# Editing a minibinder against an ArsR family regulator

The target is an ArsR family transcriptional regulator from Bacillaceae. The site is a largely helical surface, with a strand and some loops contributing.

Target sequence: MTQDVCDVTCINEEKVNHVKHELNKQSIDTVIGLYKLLADRNRLQIASALLVEQELCVCDLANIIGATTATTSHHLRKLHKVGIATFRKEGKLVYYSLSDEHNMKQVITQGFLHGKEESVHVI

The binder has 64 residues and meets the site with two helices.

Starting design: SRFANGLSEGDYAMLRRFLTFMYRRAVRRGNRQMARIALLMIIMHYYMYAEAAAADDDDDDDDD

Modelled complex:
Amino acid sequence: MTQDVCDVTCINEEKVNHVKHELNKQSIDTVIGLYKLLADRNRLQIASALLVEQELCVCDLANIIGATTATTSHHLRKLHKVGIATFRKEGKLVYYSLSDEHNMKQVITQGFLHGKEESVHVI
Amino acid sequence: SRFANGLSEGDYAMLRRFLTFMYRRAVRRGNRQMARIALLMIIMHYYMYAEAAAADDDDDDDDD
């Protein structure tokens, strides 16, 4: 029986179980997958370039990172698939930018919502 | 050319800045779910960097 009253050593079982539920394996796998995807030199350079410039076409990104357009497009597709990057087409040019919350939210919701129900504050 | 996983210290610093951007944007926009994910990635980042730095210093922790 715990008689502790939140004295830095107190373990709140209800909060712990709540967090475990929200972090279930699927959610943790999502965090790990996103991190590993960004822990690649080319993808990181692309993502960082898109922090500096709000959007860039594929050719400019290829020039910035010193890769072929095919390699650059490959990385951009990976970033898009996980919701980090998005694109728009203007004529025959494709411009990439960092996704706003809408796209990232969709990816996280799909991987996360199977365990969701509580959600709000503690997450 | 730096750590066993092929990332340099500069790469880790760049990743930290990007993850911090993701976190700050999510907080600013009130996206608590994204902020939580970004925060977890930042936490994981510090552990991954510490692990990479430790492995570079201690070279016999690996089995096949």
């Amino acid at each position: 029986m715990t008689q502790d009253v939140c004295d830095v050593t107190c373990i709140n079982e209800e909060k712990v179980n709540h967090v475990k539920h929200e972090l279930n394996k699927q959610s943790i796998d999502t965090v790990i997958g996103l991190y590993k995807l960004l822990a690649d030199r080319n993808r990181l350079q692309i993502a960082s370039a898109l922090l500096v410039e709000q959007e860039l076409c594929v050719c400019d990104l290829a020039n910035i990172i010193g890769a072929t357009t095919a390699t650059t497009s490959h990385h951009l597709r990976k970033l898009h698939k996980v919701g980090i990057a998005t694109f728009r087409k203007e004529g025959k040019l494709v411009y990439y930018s960092l996704s706003d919350e809408h796209n990232m939210k969709q990816v996280i919701t799909q991987g996360f919502l199977h365990g969701k129900e509580e959600s709000v504050h503690v997450i | 050319s730096r750590f066993a996983n092929g990332l340099s210290e500069g790469d880790y610093a760049m990743l930290r800045r990007f993850l911090t951007f993701m976190y700050r944007r999510a907080v600013r926009r009130g996206n608590r779910q994204m902020a939580r994910i970004a925060l977890l990635m930042i936490i994981m980042h510090y552990y991954m960097y510490a692990e990479a730095a430790a492995a570079d210093d201690d070279d016999d922790d690996d089995d096949d």

All structures and binding effects described here are computed, and none has been measured. Each variant is made from the current lead, the best design so far, and compared with it.

## The binder's two helices

What do R32Y and R36I do in the second helix? The pair is disfavored by the calculation. Binder Arg32 has no steady partner, while Arg36 hydrogen-bonds to the backbone of target Glu22, which an isoleucine side chain cannot do. That loss may matter, but the variant cannot be placed reliably, so its contacts are unknown.

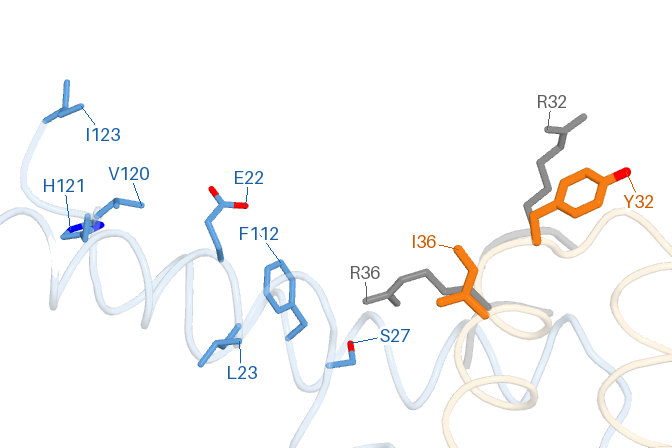
R36I and R32Y near target Glu22, Leu23 and Phe112, with old side chains gray, new ones orange and target residues blue. These views use one predicted model apiece and draw its polar contacts as dashes; the text goes by what most predictions agree on, which may be fewer bonds.

How about F21R in the first helix with Q33E in the second? This variant is a poorer predicted binder, and its pose is uncertain. Binder Phe21 rests against target Leu51 and Leu98, whereas Gln33 only grazes target Thr109. A charge between two leucines is a plausible cost, though the edits are not separated.

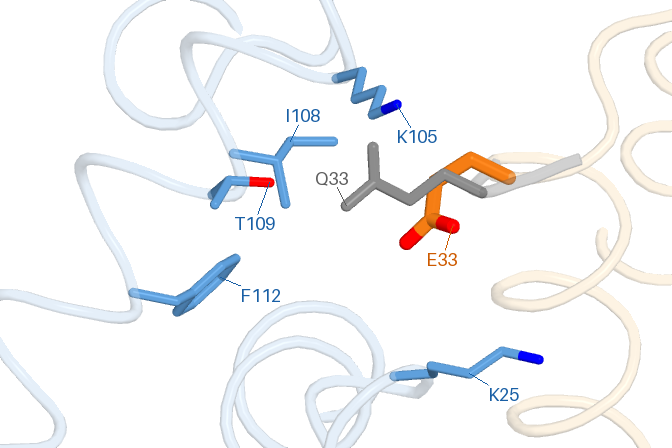
Q33E beside target Lys105, Ile108 and Thr109.

What happens with L40G in the second helix? It is predicted to strengthen binding greatly and becomes the current lead. Binder Leu40 lies against target Val31, which glycine hardly reaches. Binder Ile37 now meets target Thr30, and binder Met41 reaches Val31, suggesting that removing bulk lets the helix settle more snugly.

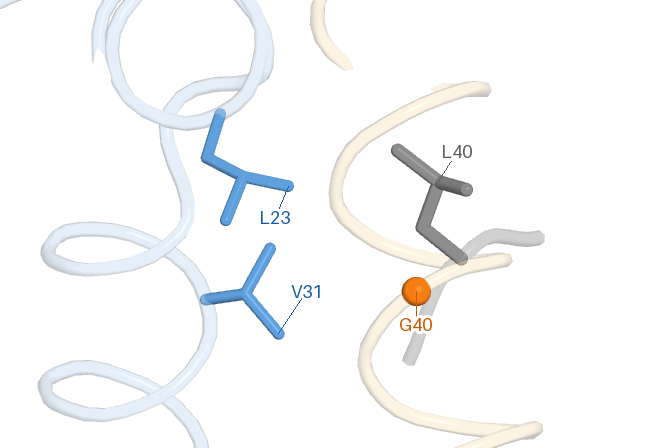
L40G with target Leu23 and Val31.

## The helix ends and neighboring loops

Does R29N, late in the first helix, change anything alongside H45N in the second? The prediction is about level, so neither edit is kept. Binder Asn29 makes less contact with target Glu101 than arginine does, while binder Asn31 gains a hydrogen bond to that glutamate and binder Met34 packs against it. Binder Asn45 preserves histidine's packing and hydrogen bond with target Tyr35.

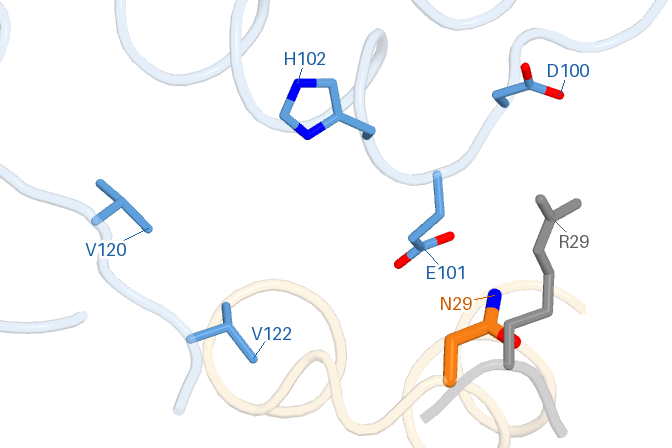
R29N near target Asp100, Glu101 and His102.

What if R29N comes with M48E in the second helix? The predicted effect is positive, and both edits join the current lead. Binder Asn29 still touches target Glu101, and binder Glu48 lies against target Tyr35 as methionine does. Binder Asn31 gains a hydrogen bond to Glu101, while binder Leu7 and Arg25 reach target Arg41 and Asp100, respectively. These wider adjustments may explain the gain.

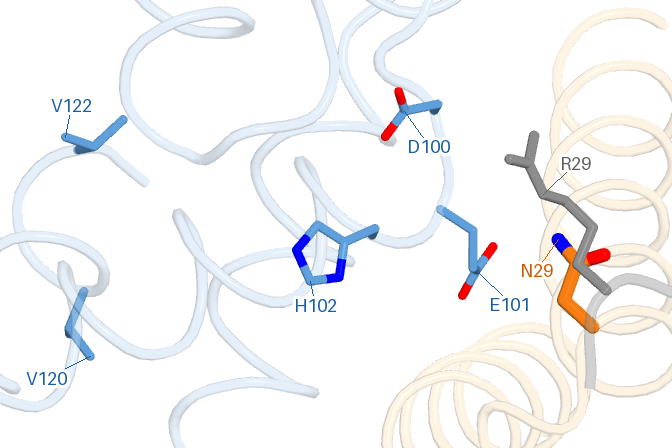
R29N alongside target Asp100, Glu101 and His102.

How do L7F in the opening loop and A26E in the first helix fare? The variant underperforms in silico. Binder Phe7 keeps leucine's contact with target Ala39 but trades target Arg41 for Leu44. Binder Glu26, like alanine, only brushes target Glu101, which loses binder Met34 and gains a hydrogen bond from binder Asn29. Either the larger ring or the neighboring negative charges could be responsible.

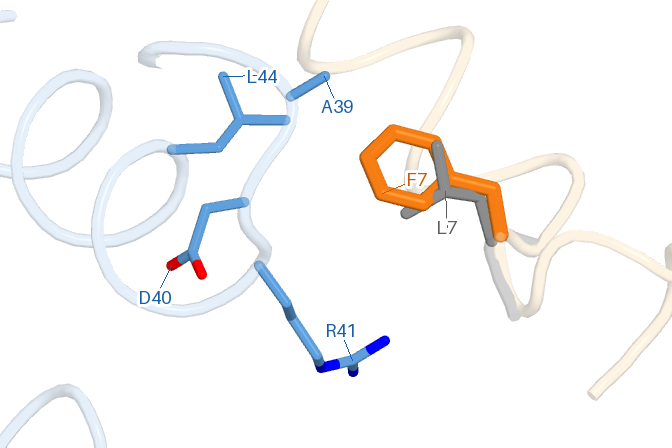
L7F near target Ala39, Arg41 and Leu44, with the old binder laid onto the new pose.

## Around target Tyr35

What follows from M44L in the second helix and D64Q at the tail? Predicted binding is essentially unchanged, and the current lead stays. Binder Leu44 covers target Ile32 and Tyr35 just as methionine does, as befits a similar hydrophobic side chain. Binder position 64 has no lasting contact in either form.

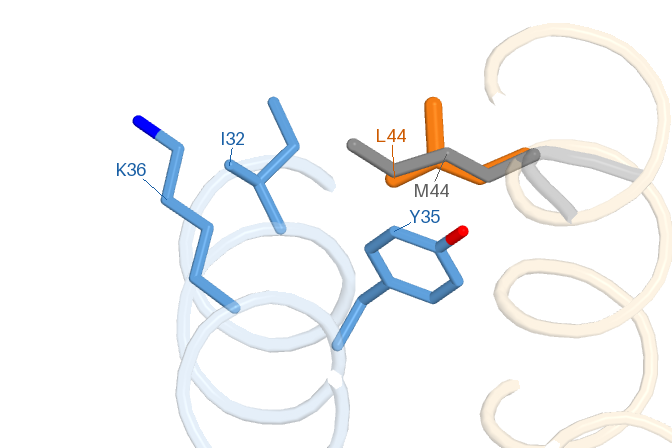
M44L with target Ile32, Tyr35 and Lys36.

And E48F, one turn along that helix? It gives a far poorer predicted binder. Both glutamate and phenylalanine lie against target Tyr35, so the contacts do not explain the drop. Placing one aromatic ring beside another is no guarantee of a gain.

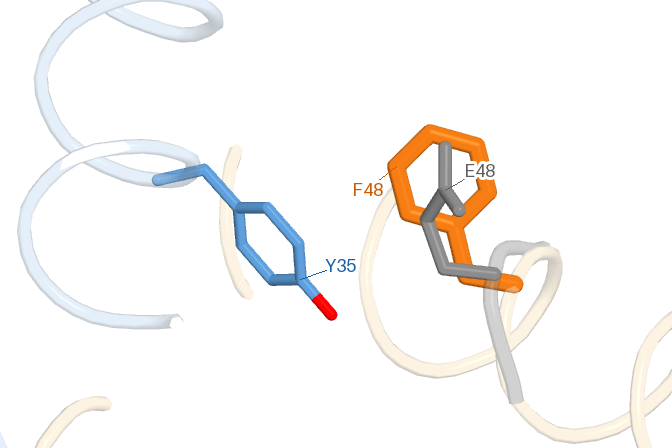
E48F beside target Tyr35.

What about E48W together with M14D in the first helix? The calculation strongly disfavors them. Binder Trp48 keeps target Tyr35 and adds Lys36, and binder His45 gains a hydrogen bond to Tyr35. Binder Asp14 still touches target Leu44, but offers it a charge where methionine offers a nonpolar surface. That mismatch, the loss of binder Glu48, or both may outweigh the added contacts.

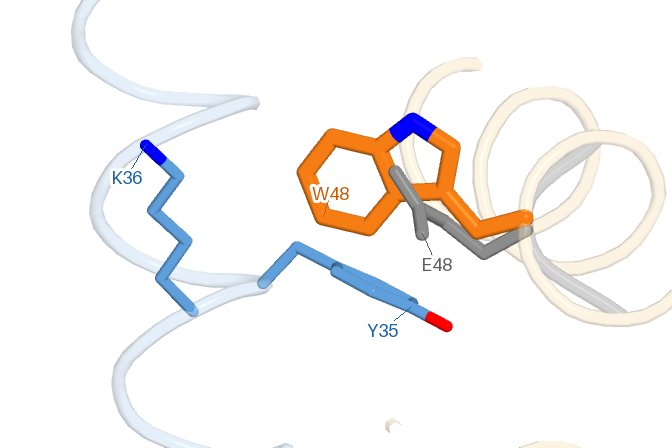
E48W with target Tyr35 and Lys36.

How do Q33E and H45N work together in the second helix? This variant outperforms the current lead in silico and replaces it. Binder Asn45 hydrogen-bonds to target Tyr35, where His45 in the preceding lead only packs. Binder position 33 remains peripheral, skimming target Ser27 and Thr109 instead of Lys105 and Thr109, and binder Met22 gains target Ile84. The hydrogen bond may help, but neither edit is tested alone.

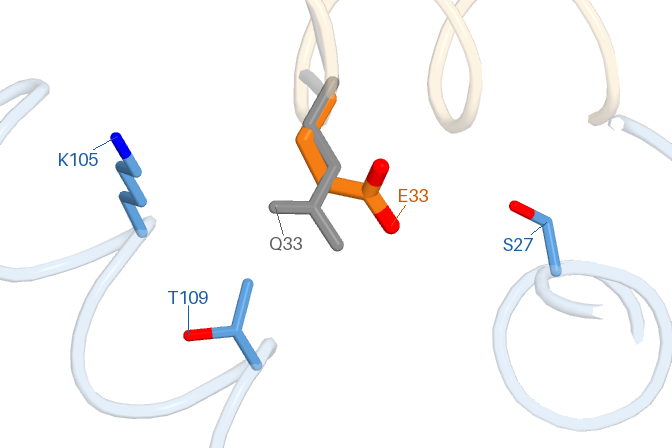
Q33E near target Ser27, Lys105 and Thr109.

## Target Glu101 and the nearby leucines

What is the effect of R2Y in the opening loop with R25D in the first helix? It is predicted to weaken binding sharply. Binder Tyr2 still touches target Arg41 and removes a pairing of like charges. However, binder Arg25 hydrogen-bonds to the backbone of target Ser99, leans on Asp100 and forms a salt bridge with Glu101. The short, negative aspartate does none of this, and binder Asn31 also loses Glu101. The broken network is the likelier cause.

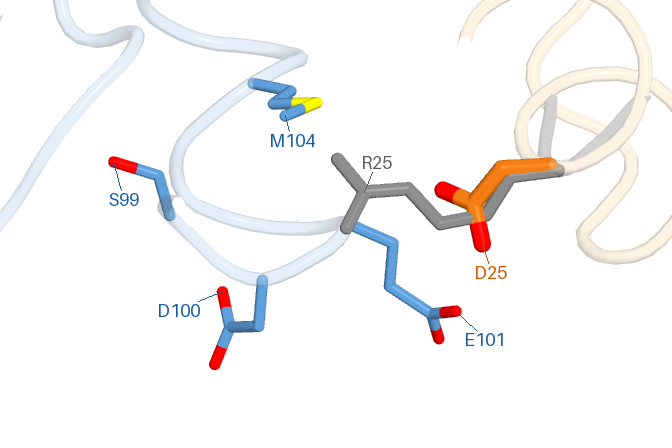
R25D with target Ser99, Asp100 and Glu101.

What does N31M do in the loop between the helices? The predicted effect is strongly negative. Methionine keeps the packing against target Glu101 and Lys105 and adds His102, but cannot replace asparagine's hydrogen bond to Glu101. Although binder Asn29 picks up such a bond, binder Met22, Met34 and Asn45 each lose an interaction. The small polar residue may help position both helices.

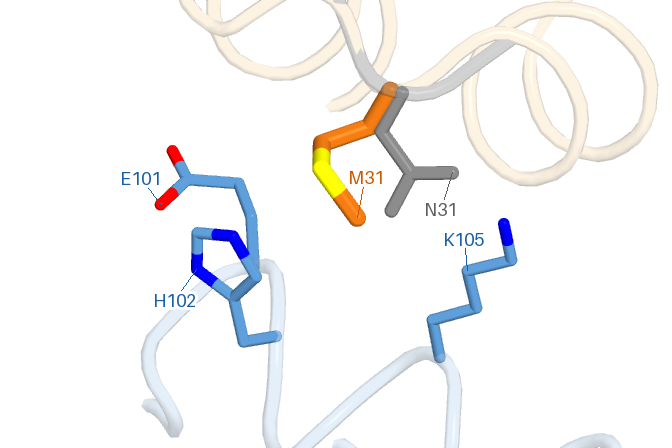
N31M beside target Glu101, His102 and Lys105.

How does the first helix take F21R with N29R? The result is a much poorer predicted binder. In the current lead, binder Phe21 covers target Leu51 and Leu98, and binder Asn29 touches target Glu101. The variant has no dependable pose to compare. Both variants containing F21R share this trouble, which suggests that the leucines need a nonpolar partner.

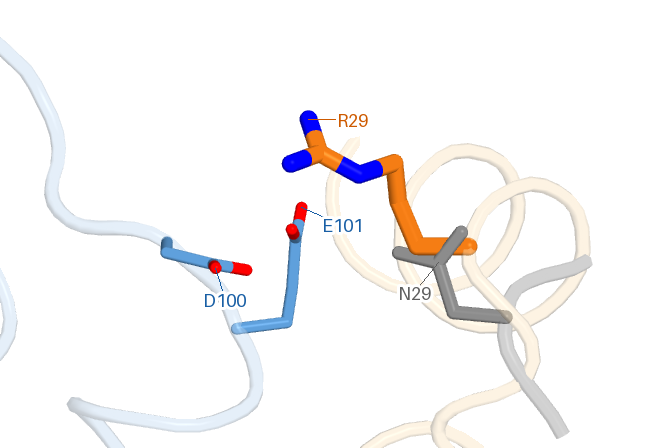
N29R near target Asp100 and Glu101.

What comes of R2T in the opening loop and F18M in the first helix? The variant underperforms by a wide margin in silico. Binder Thr2 gives up arginine's contact with target Arg41. Binder Met18 retains target Ala47, Leu51 and Leu98 but loses Leu38, and binder Met22 leaves target Ile84. A flexible chain may fill this hydrophobic patch less well than a ring, though R2T could contribute.

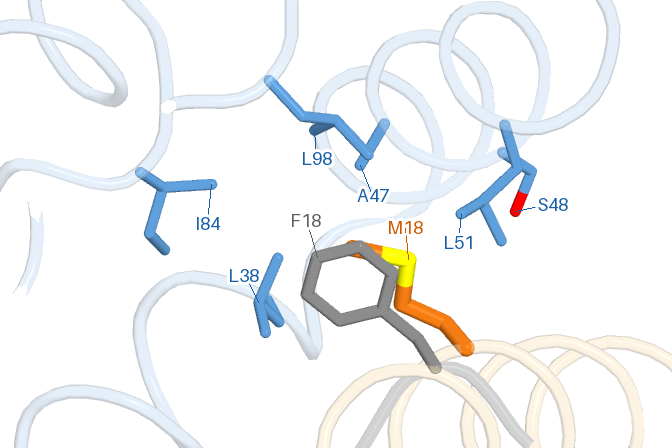
F18M among target Leu38, Ala47, Leu51 and Leu98.

And N29R by itself? Restoring the original arginine is predicted to weaken binding. Either residue touches target Glu101, but with arginine, binder Arg25 loses target Asp100 and binder Met22 loses target Ile84. The longer side chain may disturb its neighbors despite its complementary charge. The milder drop here also implicates F21R in the earlier pairing.

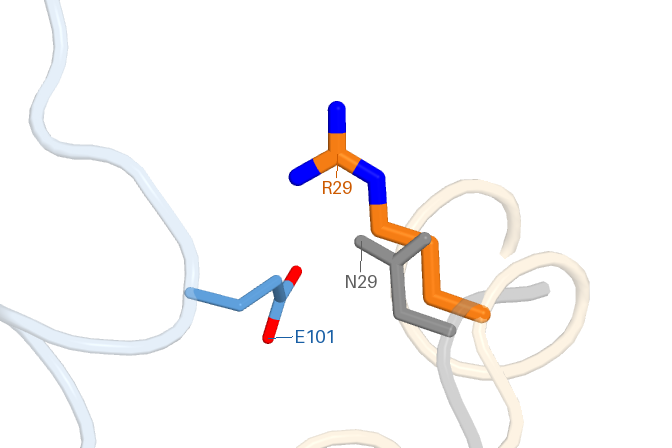
N29R beside target Glu101.

## The target helix from Thr30 to Tyr35

What happens with L19Y in the first helix and M44R in the second? They are heavily disfavored by the calculation. Binder Leu19 and Met44 both lie against target Tyr35, and Met44 also covers target Ile32. Added bulk and charge may suit this surface poorly, but the new pose is too uncertain to tell.

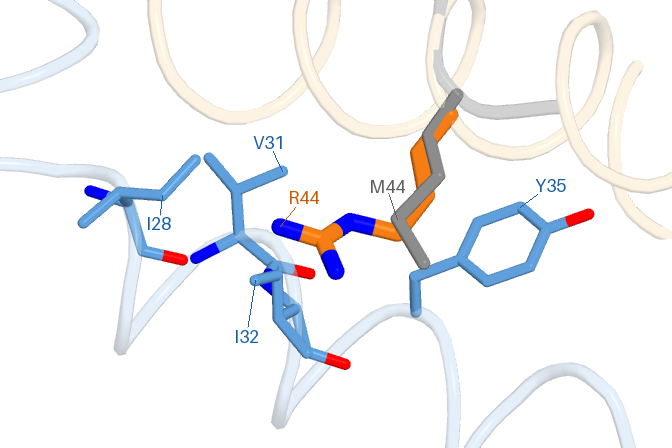
M44R near target Val31, Ile32 and Tyr35, with the variant laid onto the earlier design's pose.

How do N29S in the first helix and I37Q in the second fare? Their predicted effect is large and negative. Binder Asn29 touches target Glu101, and binder Ile37 sits against target Thr30 and Val31. Serine has less reach and glutamine is more polar, but without a trustworthy pose neither explanation can be singled out.

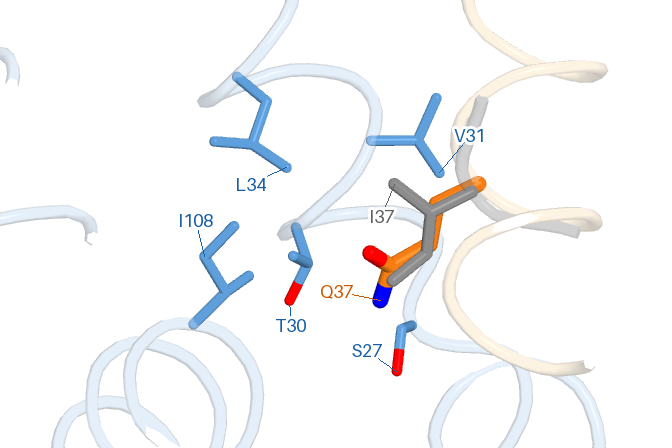
I37Q with target Thr30, Val31 and Leu34.

## The whole interface

The best design overall carries R29N, Q33E, L40G, H45N and M48E. It is a far better predicted binder than the starting design, and its interface is modelled with confidence.

Final design: SRFANGLSEGDYAMLRRFLTFMYRRAVRNGNREMARIALGMIIMNYYEYAEAAAADDDDDDDDD

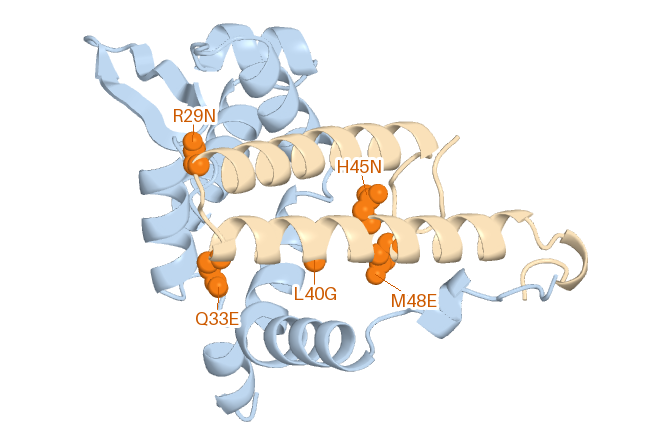
The final complex, with the target pale blue, the binder pale orange and side chains that differ from the start as orange spheres.

The predictions favor a hydrophobic center. Binder Phe18 and Phe21 cover target Leu51 and Leu98, and binder Met14 and Leu15 meet target Leu44. Binder Leu19, Ile37, Met41 and Met44 line the target helix bearing Val31 and Tyr35. Leucine appears to serve equally at binder position 44, while glycine is much preferred to leucine at 40.

At the edges, they favor specific polar partners: binder Arg25, Asn29 and Asn31 around target Glu101, and binder Asn45 and Glu48 beside target Tyr35. Binder Asp11 forms a salt bridge with target Arg41, though its importance is untested.

The calculations argue against phenylalanine at binder position 48, methionine at 31 and arginine at 29. Paired edits also suggest keeping Arg25 and avoiding charged or polar side chains at the hydrophobic positions.